Client: The target is the DUF3310 domain-containing protein from Jeotgalibaca porci.

Target sequence: MALVENDMINQPLHYVGEQGLEVEVVLQNFIPRYEDPYVGHRIASAIEYLLRSPLKNGQQDIEKARKNLDQALVYMEAIE

Starting minibinder: SEDDAEFQRLMEKILDLLVYVMLNPPGGLSPKEAKQNLKDLRDLLRRAFRVFRERERREEREREKERER

Structure prediction before any mutation:
Amino acid sequence: MALVENDMINQPLHYVGEQGLEVEVVLQNFIPRYEDPYVGHRIASAIEYLLRSPLKNGQQDIEKARKNLDQALVYMEAIE
Amino acid sequence: SEDDAEFQRLMEKILDLLVYVMLNPPGGLSPKEAKQNLKDLRDLLRRAFRVFRERERREEREREKERER
Repeated sequence: MALVENDMINQPLHYVGEQGLEVEVVLQNFIPRYEDPYVGHRIASAIEYLLRSPLKNGQQDIEKARKNLDQALVYMEAIE
Repeated sequence: SEDDAEFQRLMEKILDLLVYVMLNPPGGLSPKEAKQNLKDLRDLLRRAFRVFRERERREEREREKERER
């Protein structure tokens, strides 16, 4: 995995400390690339939980993001 | 603190992998790799959840000690 090798402007996760606005930009630029709307929905939800989470409530948001990813994976395995 | 540093490192890894996941959607050019990246991200989130829970348990024990005479 070669993450963060590209530090161009299309790495929006470096804006994690920038509230709210960055999440919508991330979703608009990446979710439409998903062919399966259900998978796209689950990924979008995971992104929102991870990027909008205040530290005080991070436990619930981490678990909800994990659950959305798991739901996407279960679905993907079921239709293979 | 040390737990906060570990949690922050995990969150940084999670966010880095999330970018890669978004750039490589399942069903695209490499479905098997995309699926594996989702599994890796889910597993990192599970690990971060455990670290967060251990921190919460420690802080709860410290608050209980303060409430006791």

Consultant: The structures here are computed, and every effect on binding is a prediction rather than a measurement.

Client: What does K35E+K39R+A48Y do to the starting binder?

Consultant: It ranks lower, so the start remains the baseline. Binder Lys35 originally forms salt bridges with target Glu77 and Glu80, which a glutamate could repel. Tyrosine might also crowd target Ile62, where binder Ala48 rests. The variant cannot be placed reliably, so both explanations are inferences.

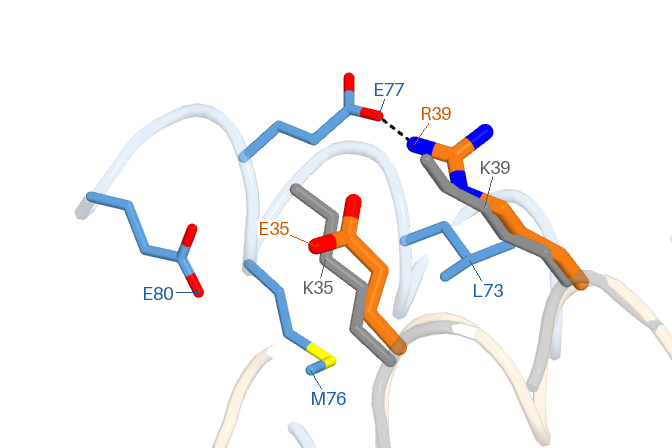
K35E and K39R, with old side chains gray and new ones orange, beside target Leu73, Glu77 and Glu80 in blue. The close-ups each come from a single predicted structure, whose polar contacts are dashed; the description keeps to bonds found in a majority of the models.

Client: How about M22L+G28R+P31H?

Consultant: This is a better predicted binder and becomes the baseline. In binder helix 2, His31 meets target Met76 and hydrogen-bonds to Glu80, where proline had no lasting contact, which may explain the gain. Binder Leu22 keeps target Phe30 and Ile47 but loses Val26, while the loop's Arg28 finds no steady partner.

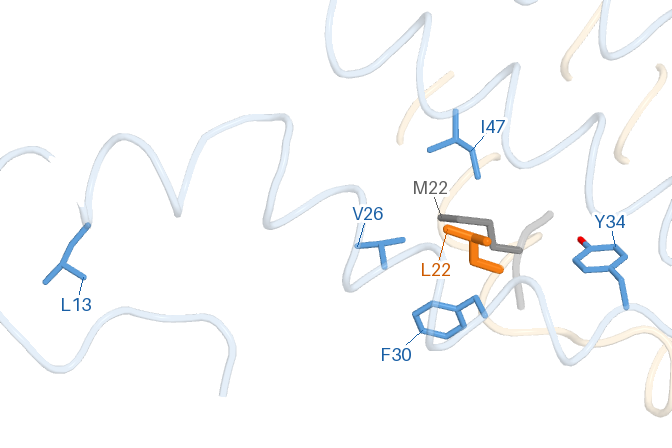
M22L beside target Val26, Phe30 and Ile47.

Client: And L45W+R46W?

Consultant: It ranks far lower. Binder Leu45, in helix 2, nestles among target Leu50, Ile62, Ala65 and Arg66, and binder Arg46 pairs with target Asp70. Tryptophans may overfill that space and cannot keep the salt bridge, though there is no dependable pose to confirm it.

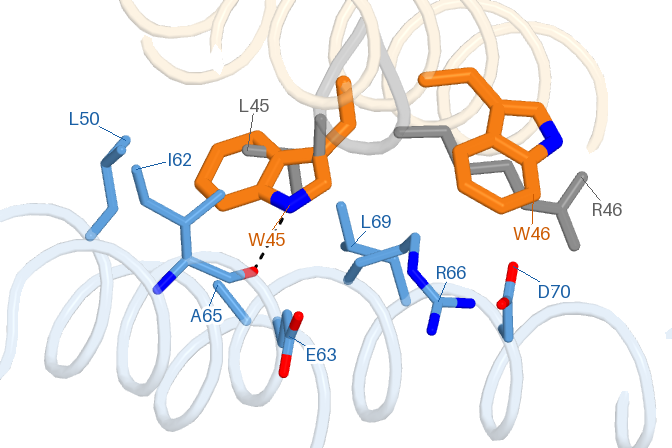
L45W and R46W with target Leu50, Ile62, Arg66 and Asp70.

Client: What happens with V21Y+L41W+F52Y?

Consultant: The set is predicted to be harmless, and the baseline stays. Binder Trp41 extends leucine's contact with target Leu69 to Phe30, Ile47 and Leu50. Binder Tyr21 also reaches target Phe30, and Tyr52 retains target Gln59. However, the binder shifts and sheds packing elsewhere, perhaps cancelling those gains.

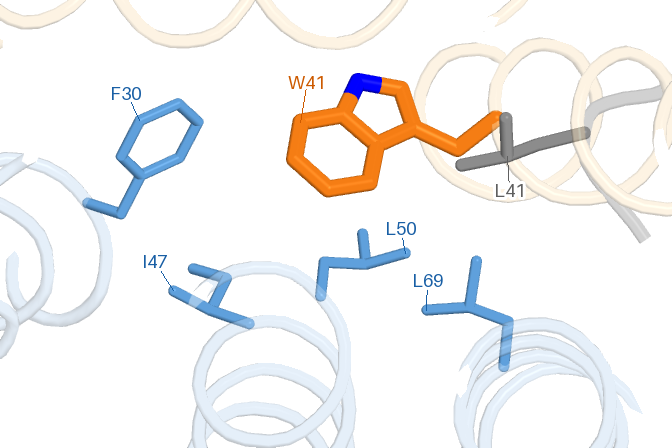
L41W among target Phe30, Ile47, Leu50 and Leu69.

Client: What about L18V+K39W+L45F?

Consultant: It is expected to reduce affinity sharply, and its placement is uncertain. Shortening binder Leu18 could cost contact with target Ile47, Trp39 cannot keep lysine's salt bridge to target Glu77, and Phe45 may fit leucine's pocket poorly. Their effects cannot be separated.

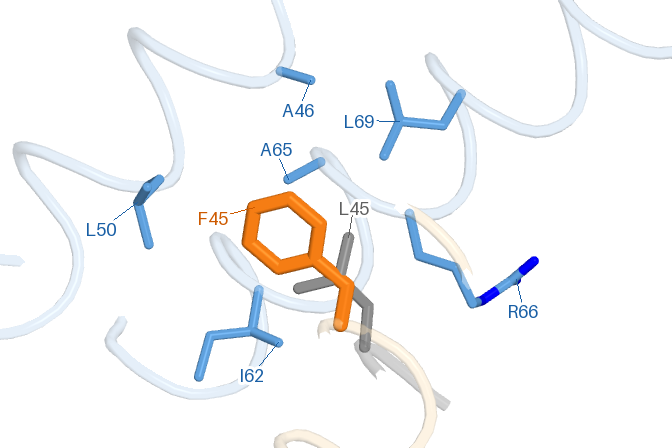
L45F with target Leu50, Ile62, Ala65 and Leu69.

Client: How does K39R+F49T fare?

Consultant: It ranks about level and is not kept. Binder Arg39 preserves lysine's charge and its contacts with target Leu73 and Glu77. Binder Thr49 loses phenylalanine's contact with target Gln59, while binder Arg53 gains a possibly compensating salt bridge to target Glu63.

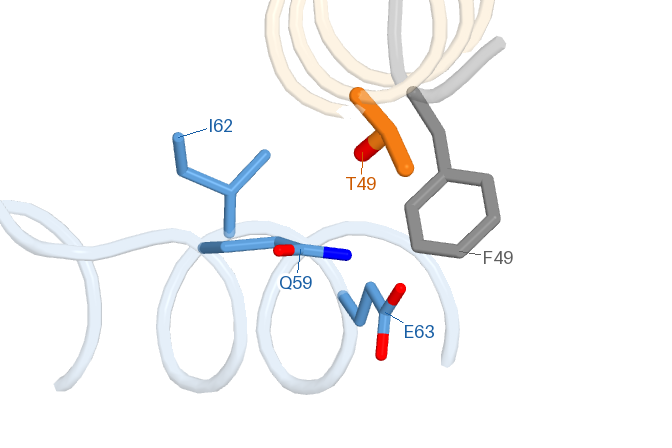
F49T beside target Gln59, Ile62 and Glu63.

Client: And F7Y+L41A?

Consultant: This variant outperforms the baseline in silico and replaces it. Binder Tyr7 lies against target Ile62 as phenylalanine did, while Ala41 largely withdraws from target Leu69. In binder helix 1, Leu15 gains target Ile47 and Leu51, and Leu18 gains target Ile43, although Leu22 loses contacts. The benefit may come from this repacking.

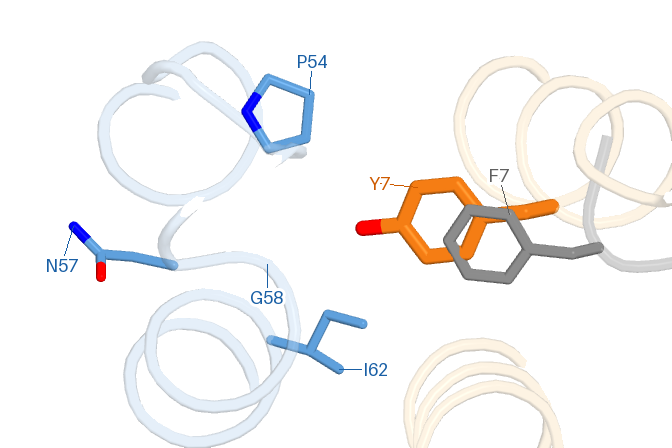
F7Y near target Pro54, Gly58 and Ile62.

Client: What does L18F+K35Q+A41E do?

Consultant: It makes a much poorer predicted binder. Binder Gln35 trades the salt bridges to target Glu77 and Glu80 for a hydrogen bond to Glu80. The pose shifts, and binder Phe18 gains target Leu50 but loses Ile43 and Leu69. Binder Glu41 also brings charge near that hydrophobic Leu69. Each could contribute.

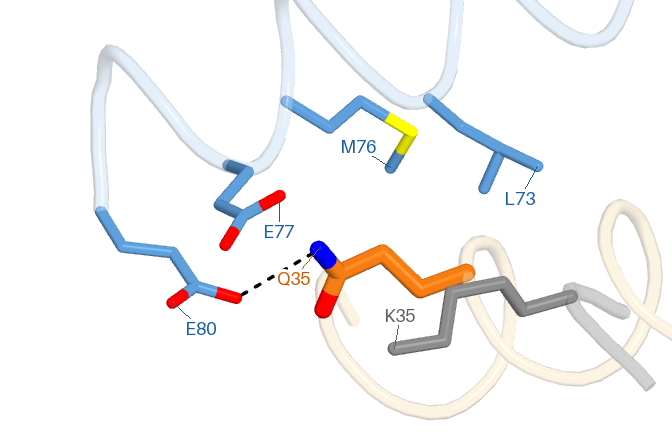
K35Q near target Glu77 and Glu80, with the old binder laid onto the new pose.

Client: How about P25I+L45K?

Consultant: It underperforms badly in silico and yields no trustworthy pose. Pro25 in the binder's loop only grazes target Arg33 and Tyr34, so the likelier cause is binder Lys45: burying a charge in a largely hydrophobic pocket beside target Arg66 should be costly.

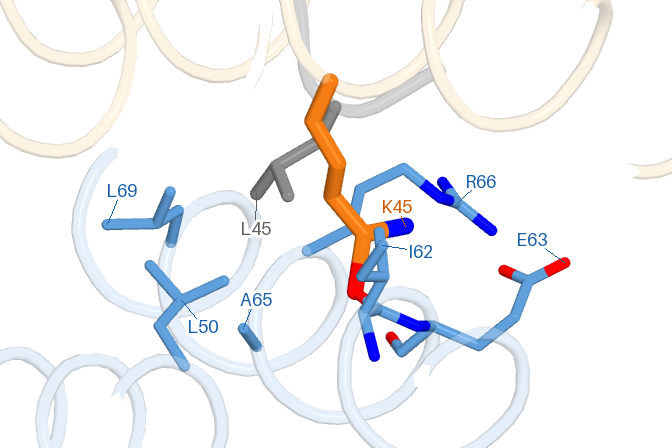
L45K with target Leu50, Ile62, Arg66 and Leu69.

Client: And L22V+K35H+R46K?

Consultant: The combination is predicted to be very harmful. Binder His35 hydrogen-bonds to target Glu77 but lacks lysine's salt bridges. Binder position 22 switches from target Ile43 to Phe30, other helix 1 packing thins, and Lys46 lies against the likewise positive target Arg66. Lost charge pairing and packing are plausible causes.

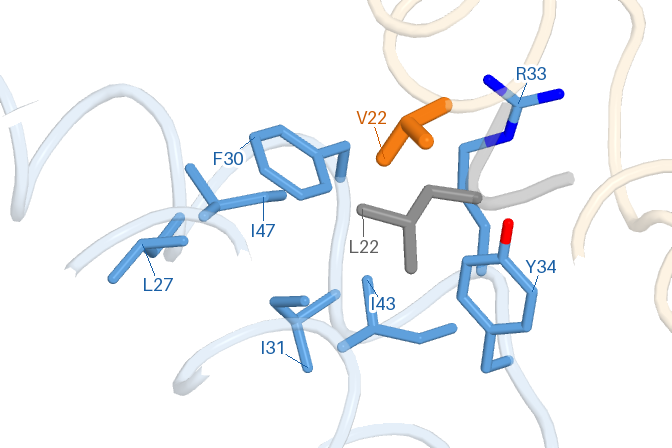
L22V near target Phe30, Ile43 and Ile47.

Client: What comes of F52S+E56D?

Consultant: It is expected to enhance affinity, and both replacements carry forward. In binder helix 2, Phe52 simply leans on target Gln59, whereas Ser52 hydrogen-bonds to it and touches target Asn57. Binder Asp56 also hydrogen-bonds to Gln59, which glutamate hardly contacted. Short polar side chains seem to suit this polar patch.

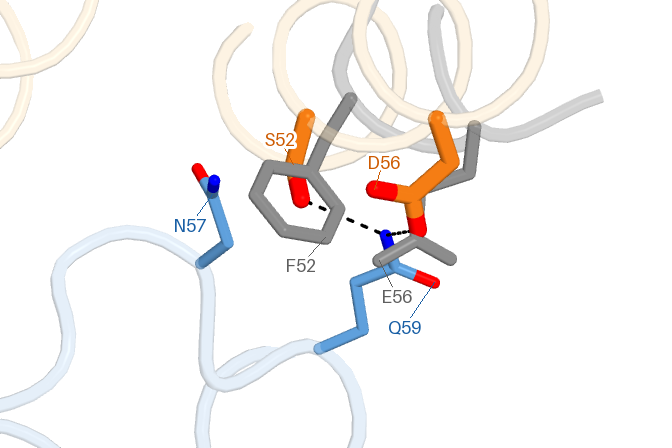
F52S and E56D beside target Asn57 and Gln59.

Client: What about L18M+L45W?

Consultant: This one ranks far lower. Binder Trp45 retains target Ile62 and Arg66 but loses Leu50, Ala65 and Leu69, suggesting that the ring cannot settle where leucine does. Binder Met18 exchanges target Ile43, Ile47 and Leu69 for Leu50, so packing suffers on both helices.

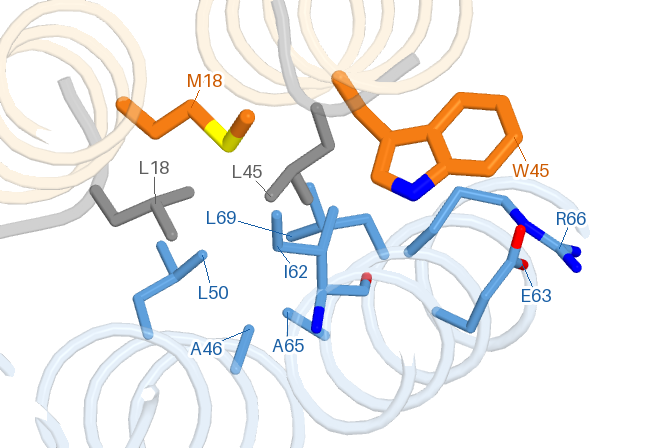
L45W and L18M with target Leu50, Ile62, Arg66 and Leu69.

Client: How does L22F+L23E+F49A compare?

Consultant: It is a poorer predicted binder. Binder Phe22 adds target Ile47, and position 23 still only skims target Arg33. Binder Ala49 makes a backbone hydrogen bond to target Gln59 but gives up the ring's packing against Gln59, Ile62 and Glu63. Binder Asp56 loses its hydrogen bond too, and these losses may outweigh the gains.

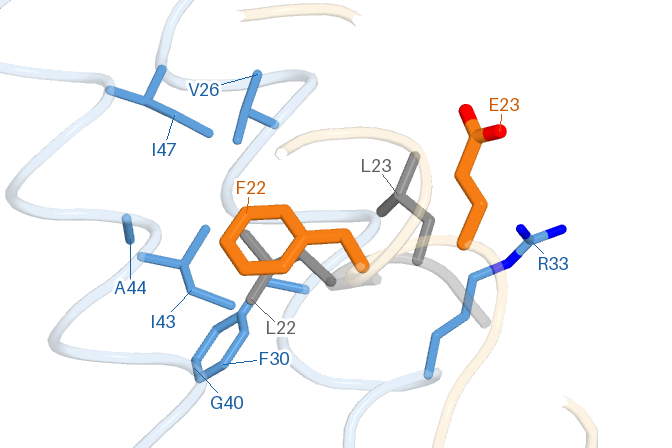
L22F and L23E near target Phe30, Arg33, Ile43 and Ile47.

Client: And L23Q+P25G+R55Y?

Consultant: The set is predicted to be helpful and becomes the baseline. Binder Tyr55 rests against target Leu55 and Lys56, whereas arginine only brushed target Asn57. Binder Gln23 meets target Phe30, and Gly25 grazes target Tyr34. Elsewhere, binder Tyr7 gains hydrogen bonds to the target backbone at Ser53 and Pro54. Closer engagement of that loop may explain the result, though no replacement is isolated.

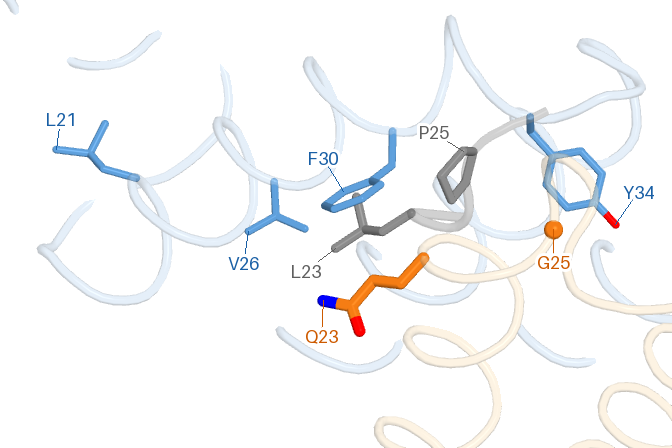
L23Q and P25G near target Val26, Phe30 and Tyr34.

Client: What does D4E+V19I+K35M do?

Consultant: Predicted affinity is about unchanged, so the baseline stands. Binder positions 4 and 19 remain marginal. Binder Met35 loses the salt bridges yet preserves packing along target Leu73, Met76, Glu77 and Glu80, suggesting that lysine's long carbon chain supplies much of its value.

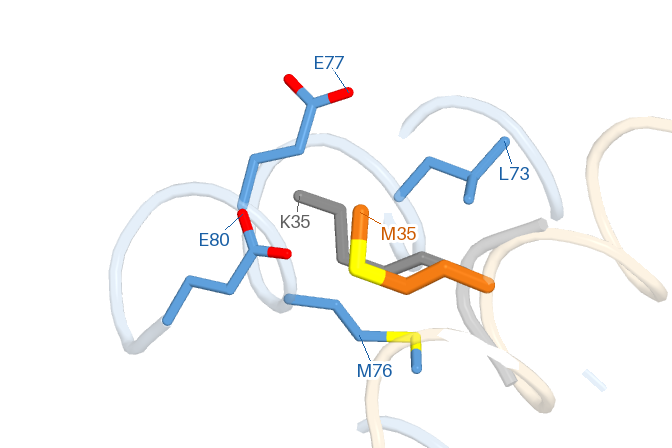
K35M beside target Leu73, Met76, Glu77 and Glu80.

Client: How about K32R+K39R?

Consultant: It is predicted to be harmless but is not adopted. Binder position 32 has no steady partner either way. Binder Arg39 keeps target Leu73 and adds a salt bridge to Glu77, perhaps offset by losses such as binder Met11's contact with target Ile62.

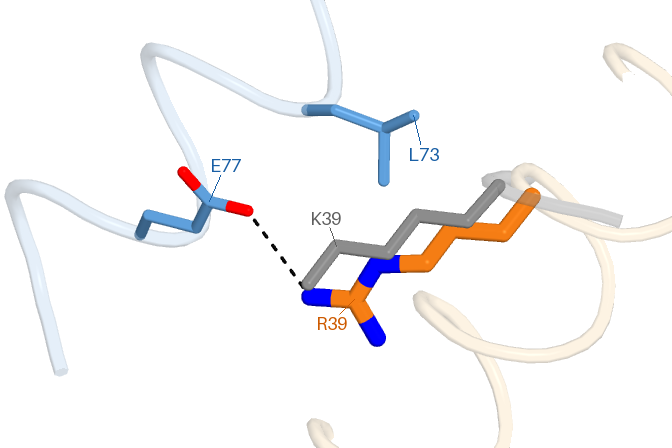
K39R beside target Leu73 and Glu77.

Client: And D4W+Y7V+R53H?

Consultant: It underperforms in silico. Binder Val7 lacks tyrosine's reach and hydroxyl, losing the hydrogen bonds and packing at target Ser53 and Pro54, a plausible cause. Binder His53 also loosens contact with target Gln59, and Trp4 finds no lasting partner.

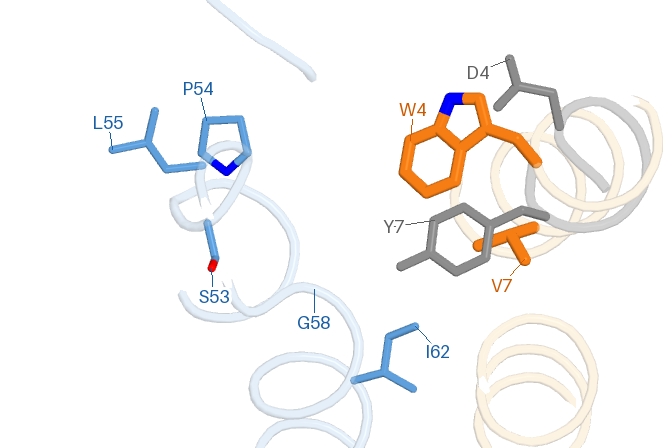
Y7V and D4W near target Ser53, Pro54, Leu55 and Ile62.

Client: Which design is best overall?

Consultant: The one carrying F7Y+M22L+L23Q+P25G+G28R+P31H+L41A+F52S+R55Y+E56D. It ranks far higher than the start, with a confidently predicted interface.

Final sequence: SEDDAEYQRLMEKILDLLVYVLQNGPGRLSHKEAKQNLKDARDLLRRAFRVSREYDRREEREREKERER

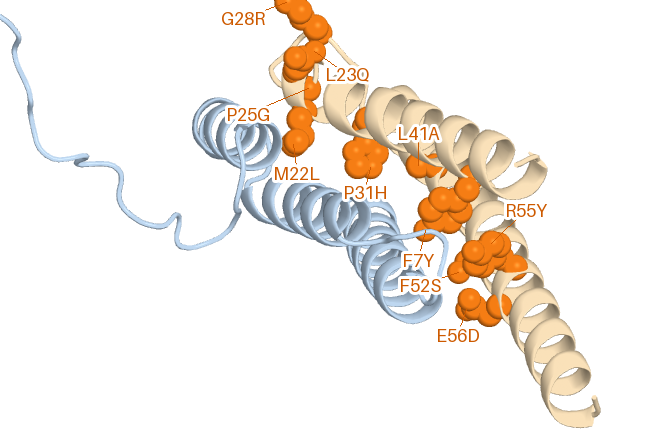
The final complex, with the target pale blue, the binder pale orange and side chains that differ from the start as orange spheres.

Client: What does this target want from a binder?

Consultant: The predictions favor an aliphatic core: binder Leu45 among target Leu50, Ile62, Ala65 and Leu69, and binder Leu15, Leu18 and Leu22 along the target helix bearing Ile43 and Ile47. Binder Phe49 extends this packing to target Gln59 and Glu63.

At one end, they favor binder His31 and a long lysine or methionine at 35, facing target Met76 and its acidic neighbors. At the other, they favor binder Tyr7 and Tyr55 against the target loop from Ser53 to Lys56, with the short, polar Ser52 and Asp56 hydrogen-bonding nearby.

They disfavor aromatic or charged residues at binder position 45, replacing Leu18, shrinking Tyr7, and glutamate, glutamine or histidine at 35. Because the replacements come in groups, each of these preferences remains an inference.